The binder covers a patch formed by a tyrosine-bearing helix, a nearby strand carrying a tryptophan, and the loops around them. The target is a pyridoxamine 5'-phosphate oxidase N-terminal domain-containing protein from Actinomycetes. All structures and outcomes here are computed predictions, and none is a lab measurement.

Target sequence: MGIPLADRQELLSQPLIAALSVSREDGRGPLTVPIWYDYTPGGEAWFVTGKDSLKAKLIKAAGRCTLMVERLDPTVRYVSVEGPVRIADAAEGDMEAMARRYLPPEAVGPYLAEAANYPPEVTIRLTPENWLSADLGAL

Starting minibinder, 65 residues: NELEELLKRLREATIAYQSGDEEKFKEIQKLMPELKDYFFKNMSGEDGLNAYRIIHTVQTAALFR

This is the structural model for those sequences.
Amino acid sequence: MGIPLADRQELLSQPLIAALSVSREDGRGPLTVPIWYDYTPGGEAWFVTGKDSLKAKLIKAAGRCTLMVERLDPTVRYVSVEGPVRIADAAEGDMEAMARRYLPPEAVGPYLAEAANYPPEVTIRLTPENWLSADLGAL
Amino acid sequence: NELEELLKRLREATIAYQSGDEEKFKEIQKLMPELKDYFFKNMSGEDGLNAYRIIHTVQTAALFR
Repeated sequence: MGIPLADRQELLSQPLIAALSVSREDGRGPLTVPIWYDYTPGGEAWFVTGKDSLKAKLIKAAGRCTLMVERLDPTVRYVSVEGPVRIADAAEGDMEAMARRYLPPEAVGPYLAEAANYPPEVTIRLTPENWLSADLGAL
Repeated sequence: NELEELLKRLREATIAYQSGDEEKFKEIQKLMPELKDYFFKNMSGEDGLNAYRIIHTVQTAALFR
């Protein structure tokens, strides 16, 4: 729905800060928080988070989540993607790959050193099933 | 040492906050200026600023995962 699939995939492939959204079981509105993620066109969107974080618990219970990204330049565009997830213990290299995608080079080492002191993490993989998108042209 | 203790407190508060203990954000807010003060008192101006920028980046990164 919205813009062509290739254009949706192109935007989602960029290292943008996504809004992650996941339903709750208690009738409250969804938990919506920023998240780092990675995506290659045709594949899954994935992110790493603490195994016992609130977002990981809610995603595990819901079995699905949504990622939304947007930009203002060169045109105003957003892409939202939603679908089922699979969850596994974070693989060696997942944290480093994500850090290198988003951080300046000089911060990667310090970040990974500190991250090693955090509790275990999971990698959550979202299969893009339902898309929403729009492009409103240049501002 | 003092830096290691500040970083440990920051990490513990961040973990608790991300697990749903919303009050722990107050501890994060308190600790960031304490870390800034530590670097600026114990390092040259340029070195202290660079150290704080890295810690701020690392903390931002911790909150985006």

The binder engages mainly through helix 1, helix 3 and its C-terminal Arg65. Each design is built on and compared with the baseline, meaning the best design so far, and only an improvement replaces it.

## Design 1: Phe64→Leu

Binder Phe64, at the end of helix 3, rests against target Ile17, Pro34 and Trp36 and shares a backbone hydrogen bond with that tryptophan. Predicted binding is enhanced by leucine, which enters the baseline. The contacts are unchanged, so they don't explain the gain, though a smaller, nonplanar hydrophobe may fit more comfortably.

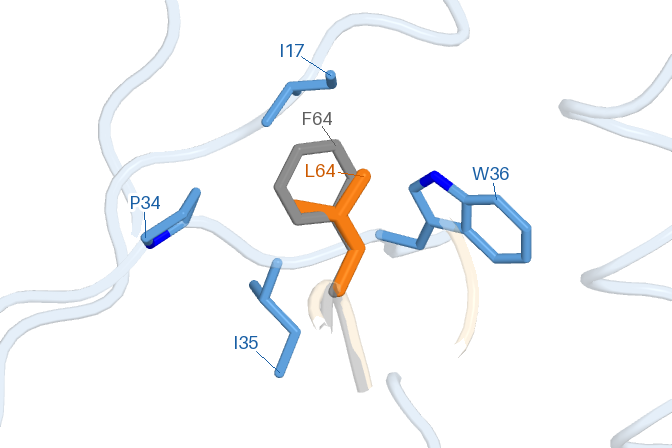
Phe64→Leu, with the old side chain gray, the new one orange, and target Ile17, Pro34, Ile35 and Trp36 blue. The close-ups each come from a single predicted structure, whose polar contacts are dashed; the text follows the consensus of the predictions, so the two can differ.

## Design 2: Gln18→Asp + Ser19→Glu

In helix 1, binder Gln18 makes a backbone hydrogen bond with target Leu54, while binder Ser19 grazes target Asp52, Ser53 and Leu54. When both substitutions are applied, predicted binding weakens sharply, and no reliable pose emerges. Two new carboxylates near target Asp52 could be repelled, but their effects aren't separated.

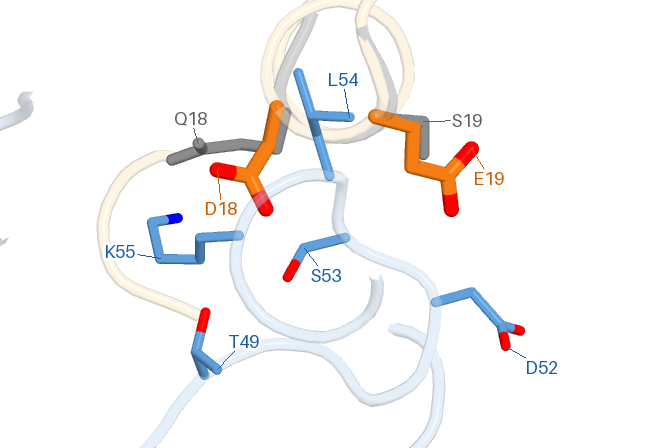
Gln18→Asp + Ser19→Glu laid onto the baseline pose, near target Asp52, Ser53 and Leu54.

## Design 3: Ile15→Glu + Ala62→Phe + Leu64→Phe

Binder Ile15 in helix 1 lies against target Tyr118 and Pro119. In helix 3, binder Ala62 brushes target Tyr111 and Tyr118, and binder Leu64 covers the target's Trp36 patch. Under this variant, interaction is expected to be strongly disfavored. The binder's placement becomes uncertain, perhaps through charge on a hydrophobic contact or crowding at position 62.

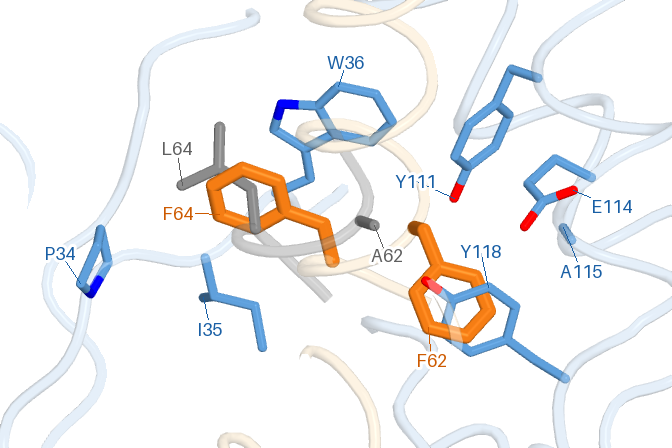
Ala62→Phe + Leu64→Phe laid onto the baseline pose, with target Trp36, Tyr111 and Tyr118.

## Design 4: Arg11→Val + Ile15→Tyr + Ala61→Glu

Binder Arg11 in helix 1 forms a salt bridge with target Glu114 and leans on target Asn117 and Tyr118. Binder Ile15 meets target Tyr118 and Pro119, and binder Ala61 in helix 3 faces target Trp36 and Tyr111. The predicted outcome is a large loss of affinity, with no dependable pose. Losing the salt bridge and pushing a carboxylate against aromatic rings are both plausible causes.

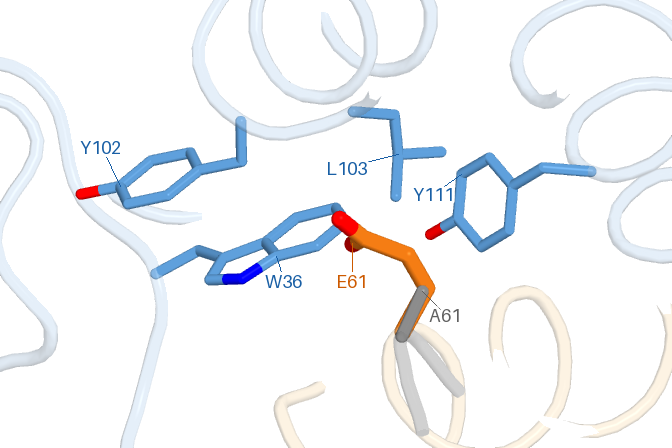
Ala61→Glu laid onto the baseline pose, among target Trp36, Tyr102, Leu103 and Tyr111.

## Design 5: Arg11→Lys

Lysine replaces the binder arginine that pairs with target Glu114. Taken on its own, this appears to strongly disfavor modelled binding, and the pose is unresolved. Positive charge alone seems insufficient: arginine's longer reach and flat guanidinium group may let it pair and pack at once.

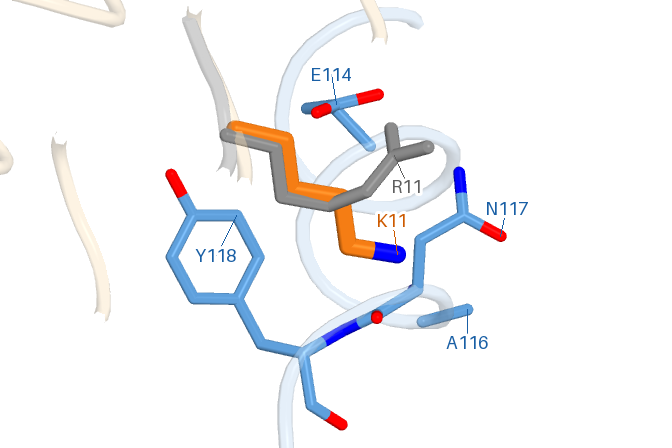
Arg11→Lys laid onto the baseline pose, beside target Glu114, Asn117 and Tyr118.

## Design 6: Val58→Phe + Leu63→Trp

In helix 3, binder Val58 sits against target Pro110, Tyr111 and Glu114, while binder Leu63 only skims target Pro34. The pair seems to diminish predicted affinity greatly, leaving no clear binding mode. Phenylalanine may be too bulky between the two helices, although the tryptophan could also contribute.

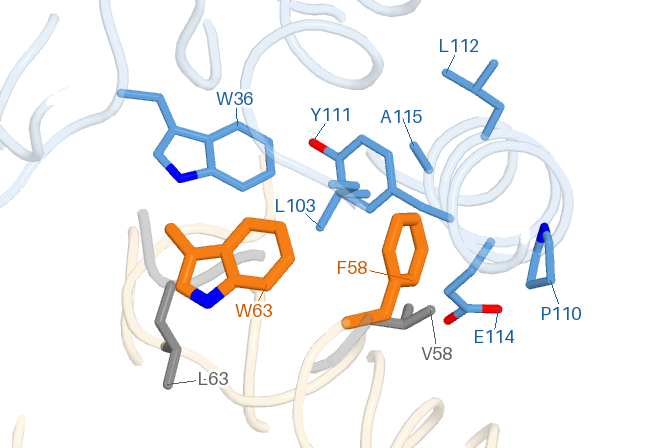
Val58→Phe + Leu63→Trp laid onto the baseline pose, with target Trp36, Pro110, Tyr111 and Glu114.

## Design 7: Gln59→Leu

Here leucine replaces binder Gln59, a helix 3 residue with no consistent target contact. Predicted binding is greatly diminished. Leucine makes no lasting contact either, so the interface offers no explanation; an effect on the binder's own fold is possible.

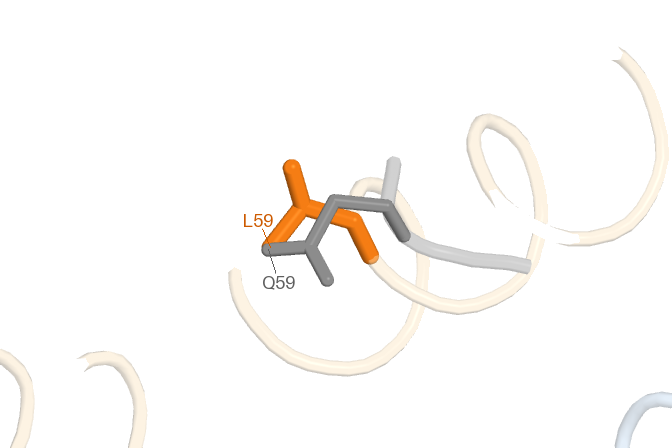
Gln59→Leu, with no target residue close enough to draw.

## Design 8: Arg11→His + Leu64→Phe

Binder Arg11 pairs with target Glu114, and binder Leu64 contacts target Ile17, Pro34 and Trp36. When these substitutions are applied, binding is expected to weaken severely, and no convincing pose remains. Phenylalanine allows a defined interface in the starting binder, so suspicion falls more on the short, mostly neutral histidine.

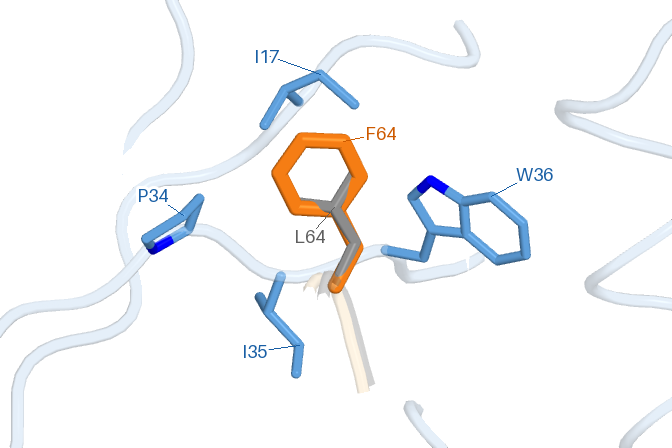
Leu64→Phe beside target Ile17, Pro34, Ile35 and Trp36.

## Design 9: Ile15→Val + Ala62→Met

Binder Ile15 touches target Tyr118 and Pro119, whereas binder Ala62 hardly reaches target Tyr111 and Tyr118. Under this variant, interaction is predicted to be favored, and both substitutions join the baseline. Valine keeps isoleucine's partners, while methionine now settles against target Tyr111, Glu114, Ala115 and Tyr118. Its flexible chain plausibly fills space that alanine leaves empty, though valine may share the credit.

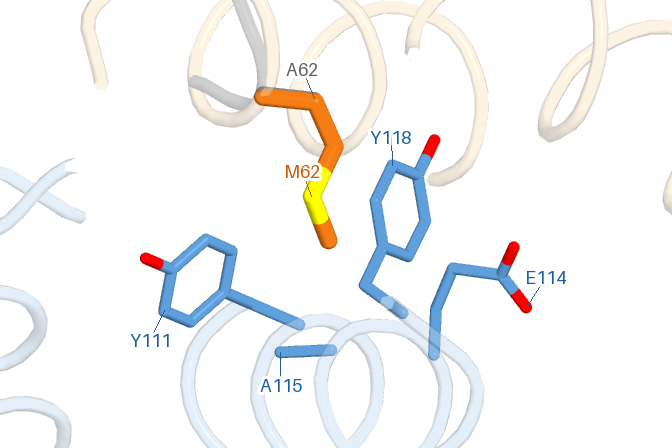
Ala62→Met with target Tyr111, Glu114, Ala115 and Tyr118.

## Design 10: Gln18→Ala

This trims binder Gln18, whose backbone hydrogen-bonds to target Leu54. The predicted outcome is a steep loss of affinity, without a settled pose. Alanine could make the same backbone bond, so that contact doesn't explain the loss.

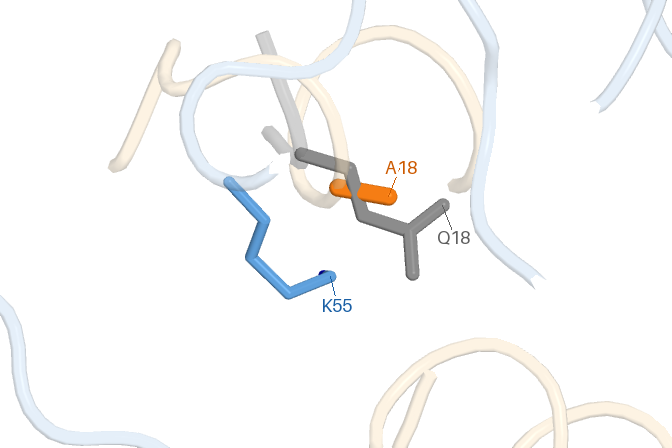
Gln18→Ala laid onto the baseline pose, near target Lys55.

## Design 11: Gln18→Leu + Leu64→Val

Binder Gln18 bonds to the backbone of target Leu54, and binder Leu64 to that of target Trp36 while also contacting target Ile17 and Pro34. Taken together, the substitutions appear to strongly disfavor modelled binding. Both backbone bonds survive, but valine touches target Pro34, Ile35 and Trp36 and misses Ile17. Its shorter reach may matter, as may the loss of glutamine.

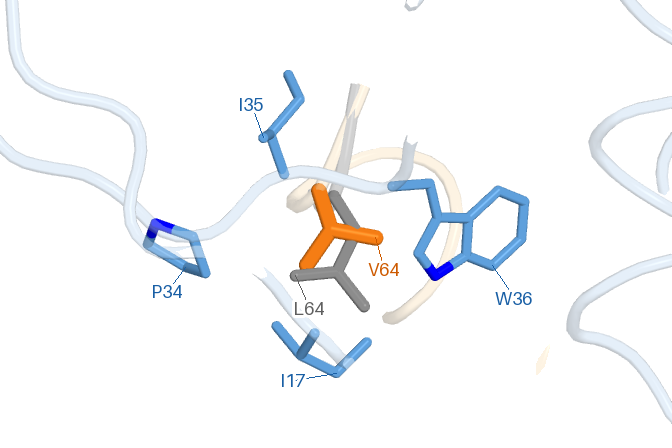
Leu64→Val with target Ile17, Pro34, Ile35 and Trp36.

## Design 12: Arg11→Ser

Binder Arg11 spans target Glu114, Asn117 and Tyr118. Serine seems to diminish predicted affinity drastically, and the binder cannot be placed with confidence. So short a side chain presumably supplies neither the salt bridge nor the packing.

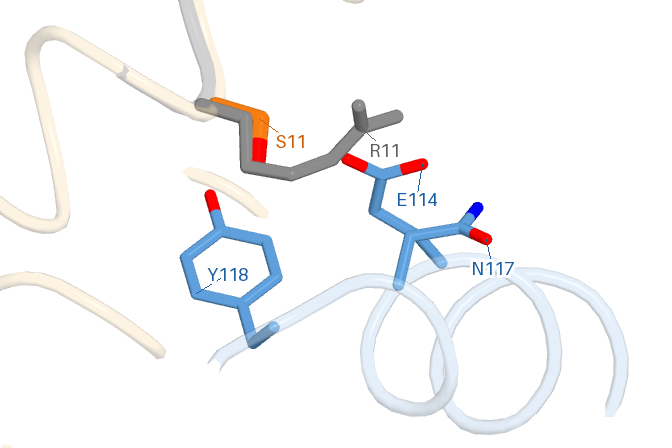
Arg11→Ser laid onto the baseline pose, with target Glu114, Asn117 and Tyr118.

## Design 13: Leu7→Met + Ser19→Glu + Ile54→Leu

In helix 1, binder Leu7 lightly touches target Glu114, and binder Ser19 skims target Asp52, Ser53 and Leu54. Binder Ile54 in helix 3 rests on target Glu106 and Pro110. Predicted binding is enhanced, and all three substitutions enter the baseline.

Methionine now lies against target Glu114, and the new leucine contacts target Ala107 and Pro110. Glutamate presses against target Asp52 despite their like charges. Better packing around the rim may outweigh that repulsion, but no substitution is tested alone.

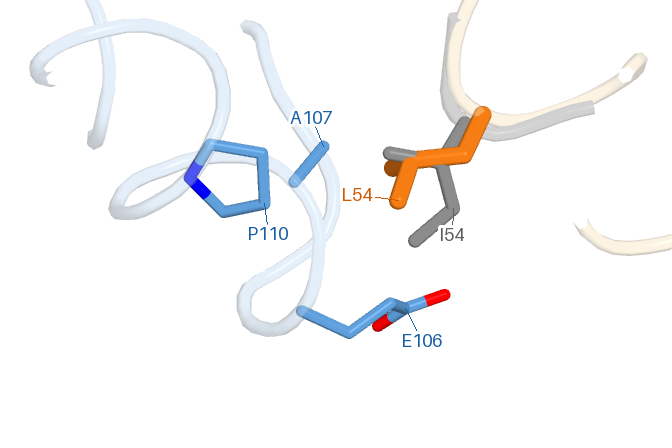
Ile54→Leu beside target Glu106, Ala107 and Pro110.

## Design 14: Leu54→Ile + Leu64→Ala

Binder Leu54 meets target Ala107 and Pro110, and binder Leu64 covers target Ile17, Pro34 and Trp36. When both are replaced, computed binding weakens markedly. Isoleucine returns to target Glu106 and Pro110, while alanine keeps only the packing and backbone bond with target Trp36. The lost hydrophobic coverage is a likely cause, and new packing of binder Arg65 on target Tyr111 doesn't compensate.

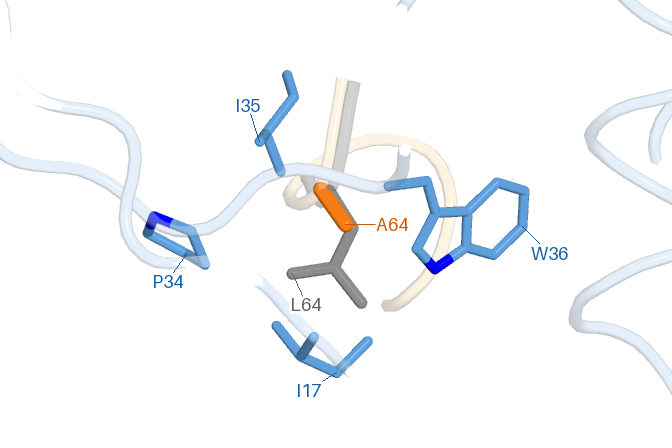
Leu64→Ala with target Ile17, Pro34, Ile35 and Trp36.

## Design 15: Ala61→Leu + Leu64→Val

Binder Ala61 nestles against target Trp36 and Tyr111, and binder Leu64 shares that tryptophan. Under this variant, interaction is expected to be heavily disfavored, and no trustworthy pose appears. Leucine may crowd the aromatic rings while valine underfills the neighboring patch.

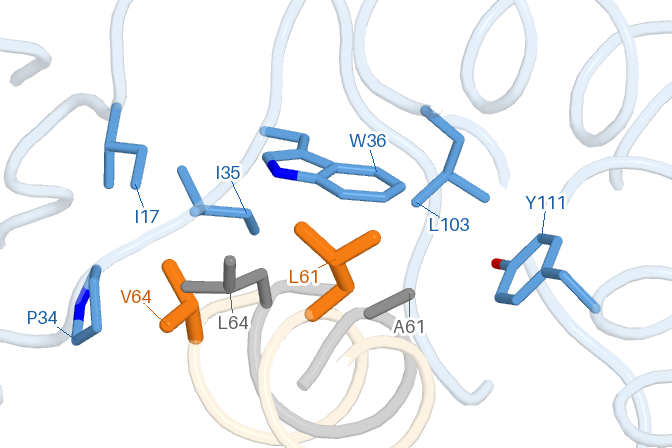
Ala61→Leu + Leu64→Val laid onto the baseline pose, with target Ile17, Pro34, Trp36 and Tyr111.

## Design 16: Leu54→Val + Thr57→Tyr

Binder Leu54 contacts target Ala107 and Pro110, and binder Thr57, a turn further along helix 3, grazes target Leu103 and Ala107. The predicted outcome is a large loss of affinity, with the pose left uncertain. Valine may give up packing, or tyrosine may lack room.

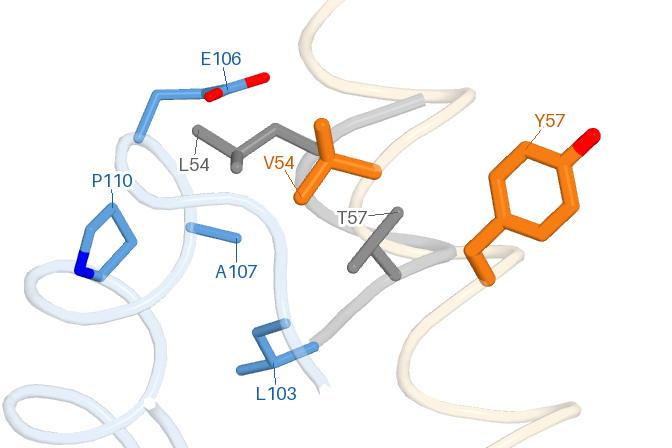
Leu54→Val + Thr57→Tyr laid onto the baseline pose, near target Leu103, Glu106, Ala107 and Pro110.

## What the target wants

Design 13 is the best overall, with a confidently modelled interface and far better predicted binding than the start. It carries Leu7→Met + Ile15→Val + Ser19→Glu + Ile54→Leu + Ala62→Met + Phe64→Leu.

Final sequence: NELEELMKRLREATVAYQEGDEEKFKEIQKLMPELKDYFFKNMSGEDGLNAYRLIHTVQTAMLLR

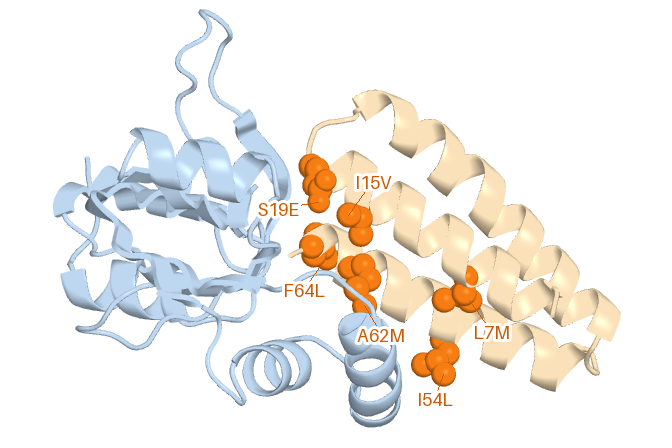
The final complex, with the target pale blue, the binder pale orange and the side chains that differ from the start as orange spheres.

The predictions favor a closely fitted hydrophobic face on binder helix 3: leucine at 54, valine at 58, a small alanine at 61 and flexible methionine at 62, all along the target's Tyr111 helix. At binder position 64, leucine does best among the residues tried against target Ile17, Pro34 and Trp36.

On binder helix 1, they favor arginine at 11 for target Glu114, glutamine at 18, and a modest hydrophobe at 15 that joins binder Thr14 against target Tyr118. The final model also has salt bridges from binder Glu22 to target Arg28 and from binder Arg65 to target Glu121, though neither is tested by substitution.

The clearest things to avoid are replacements of binder Arg11, Gln18 or Gln59, where every single substitution tried brings a large predicted loss. Combined substitutions also argue, less directly, against charge at binder positions 15 or 61, extra bulk at 57, 58 or 61, and anything shorter than leucine at 64.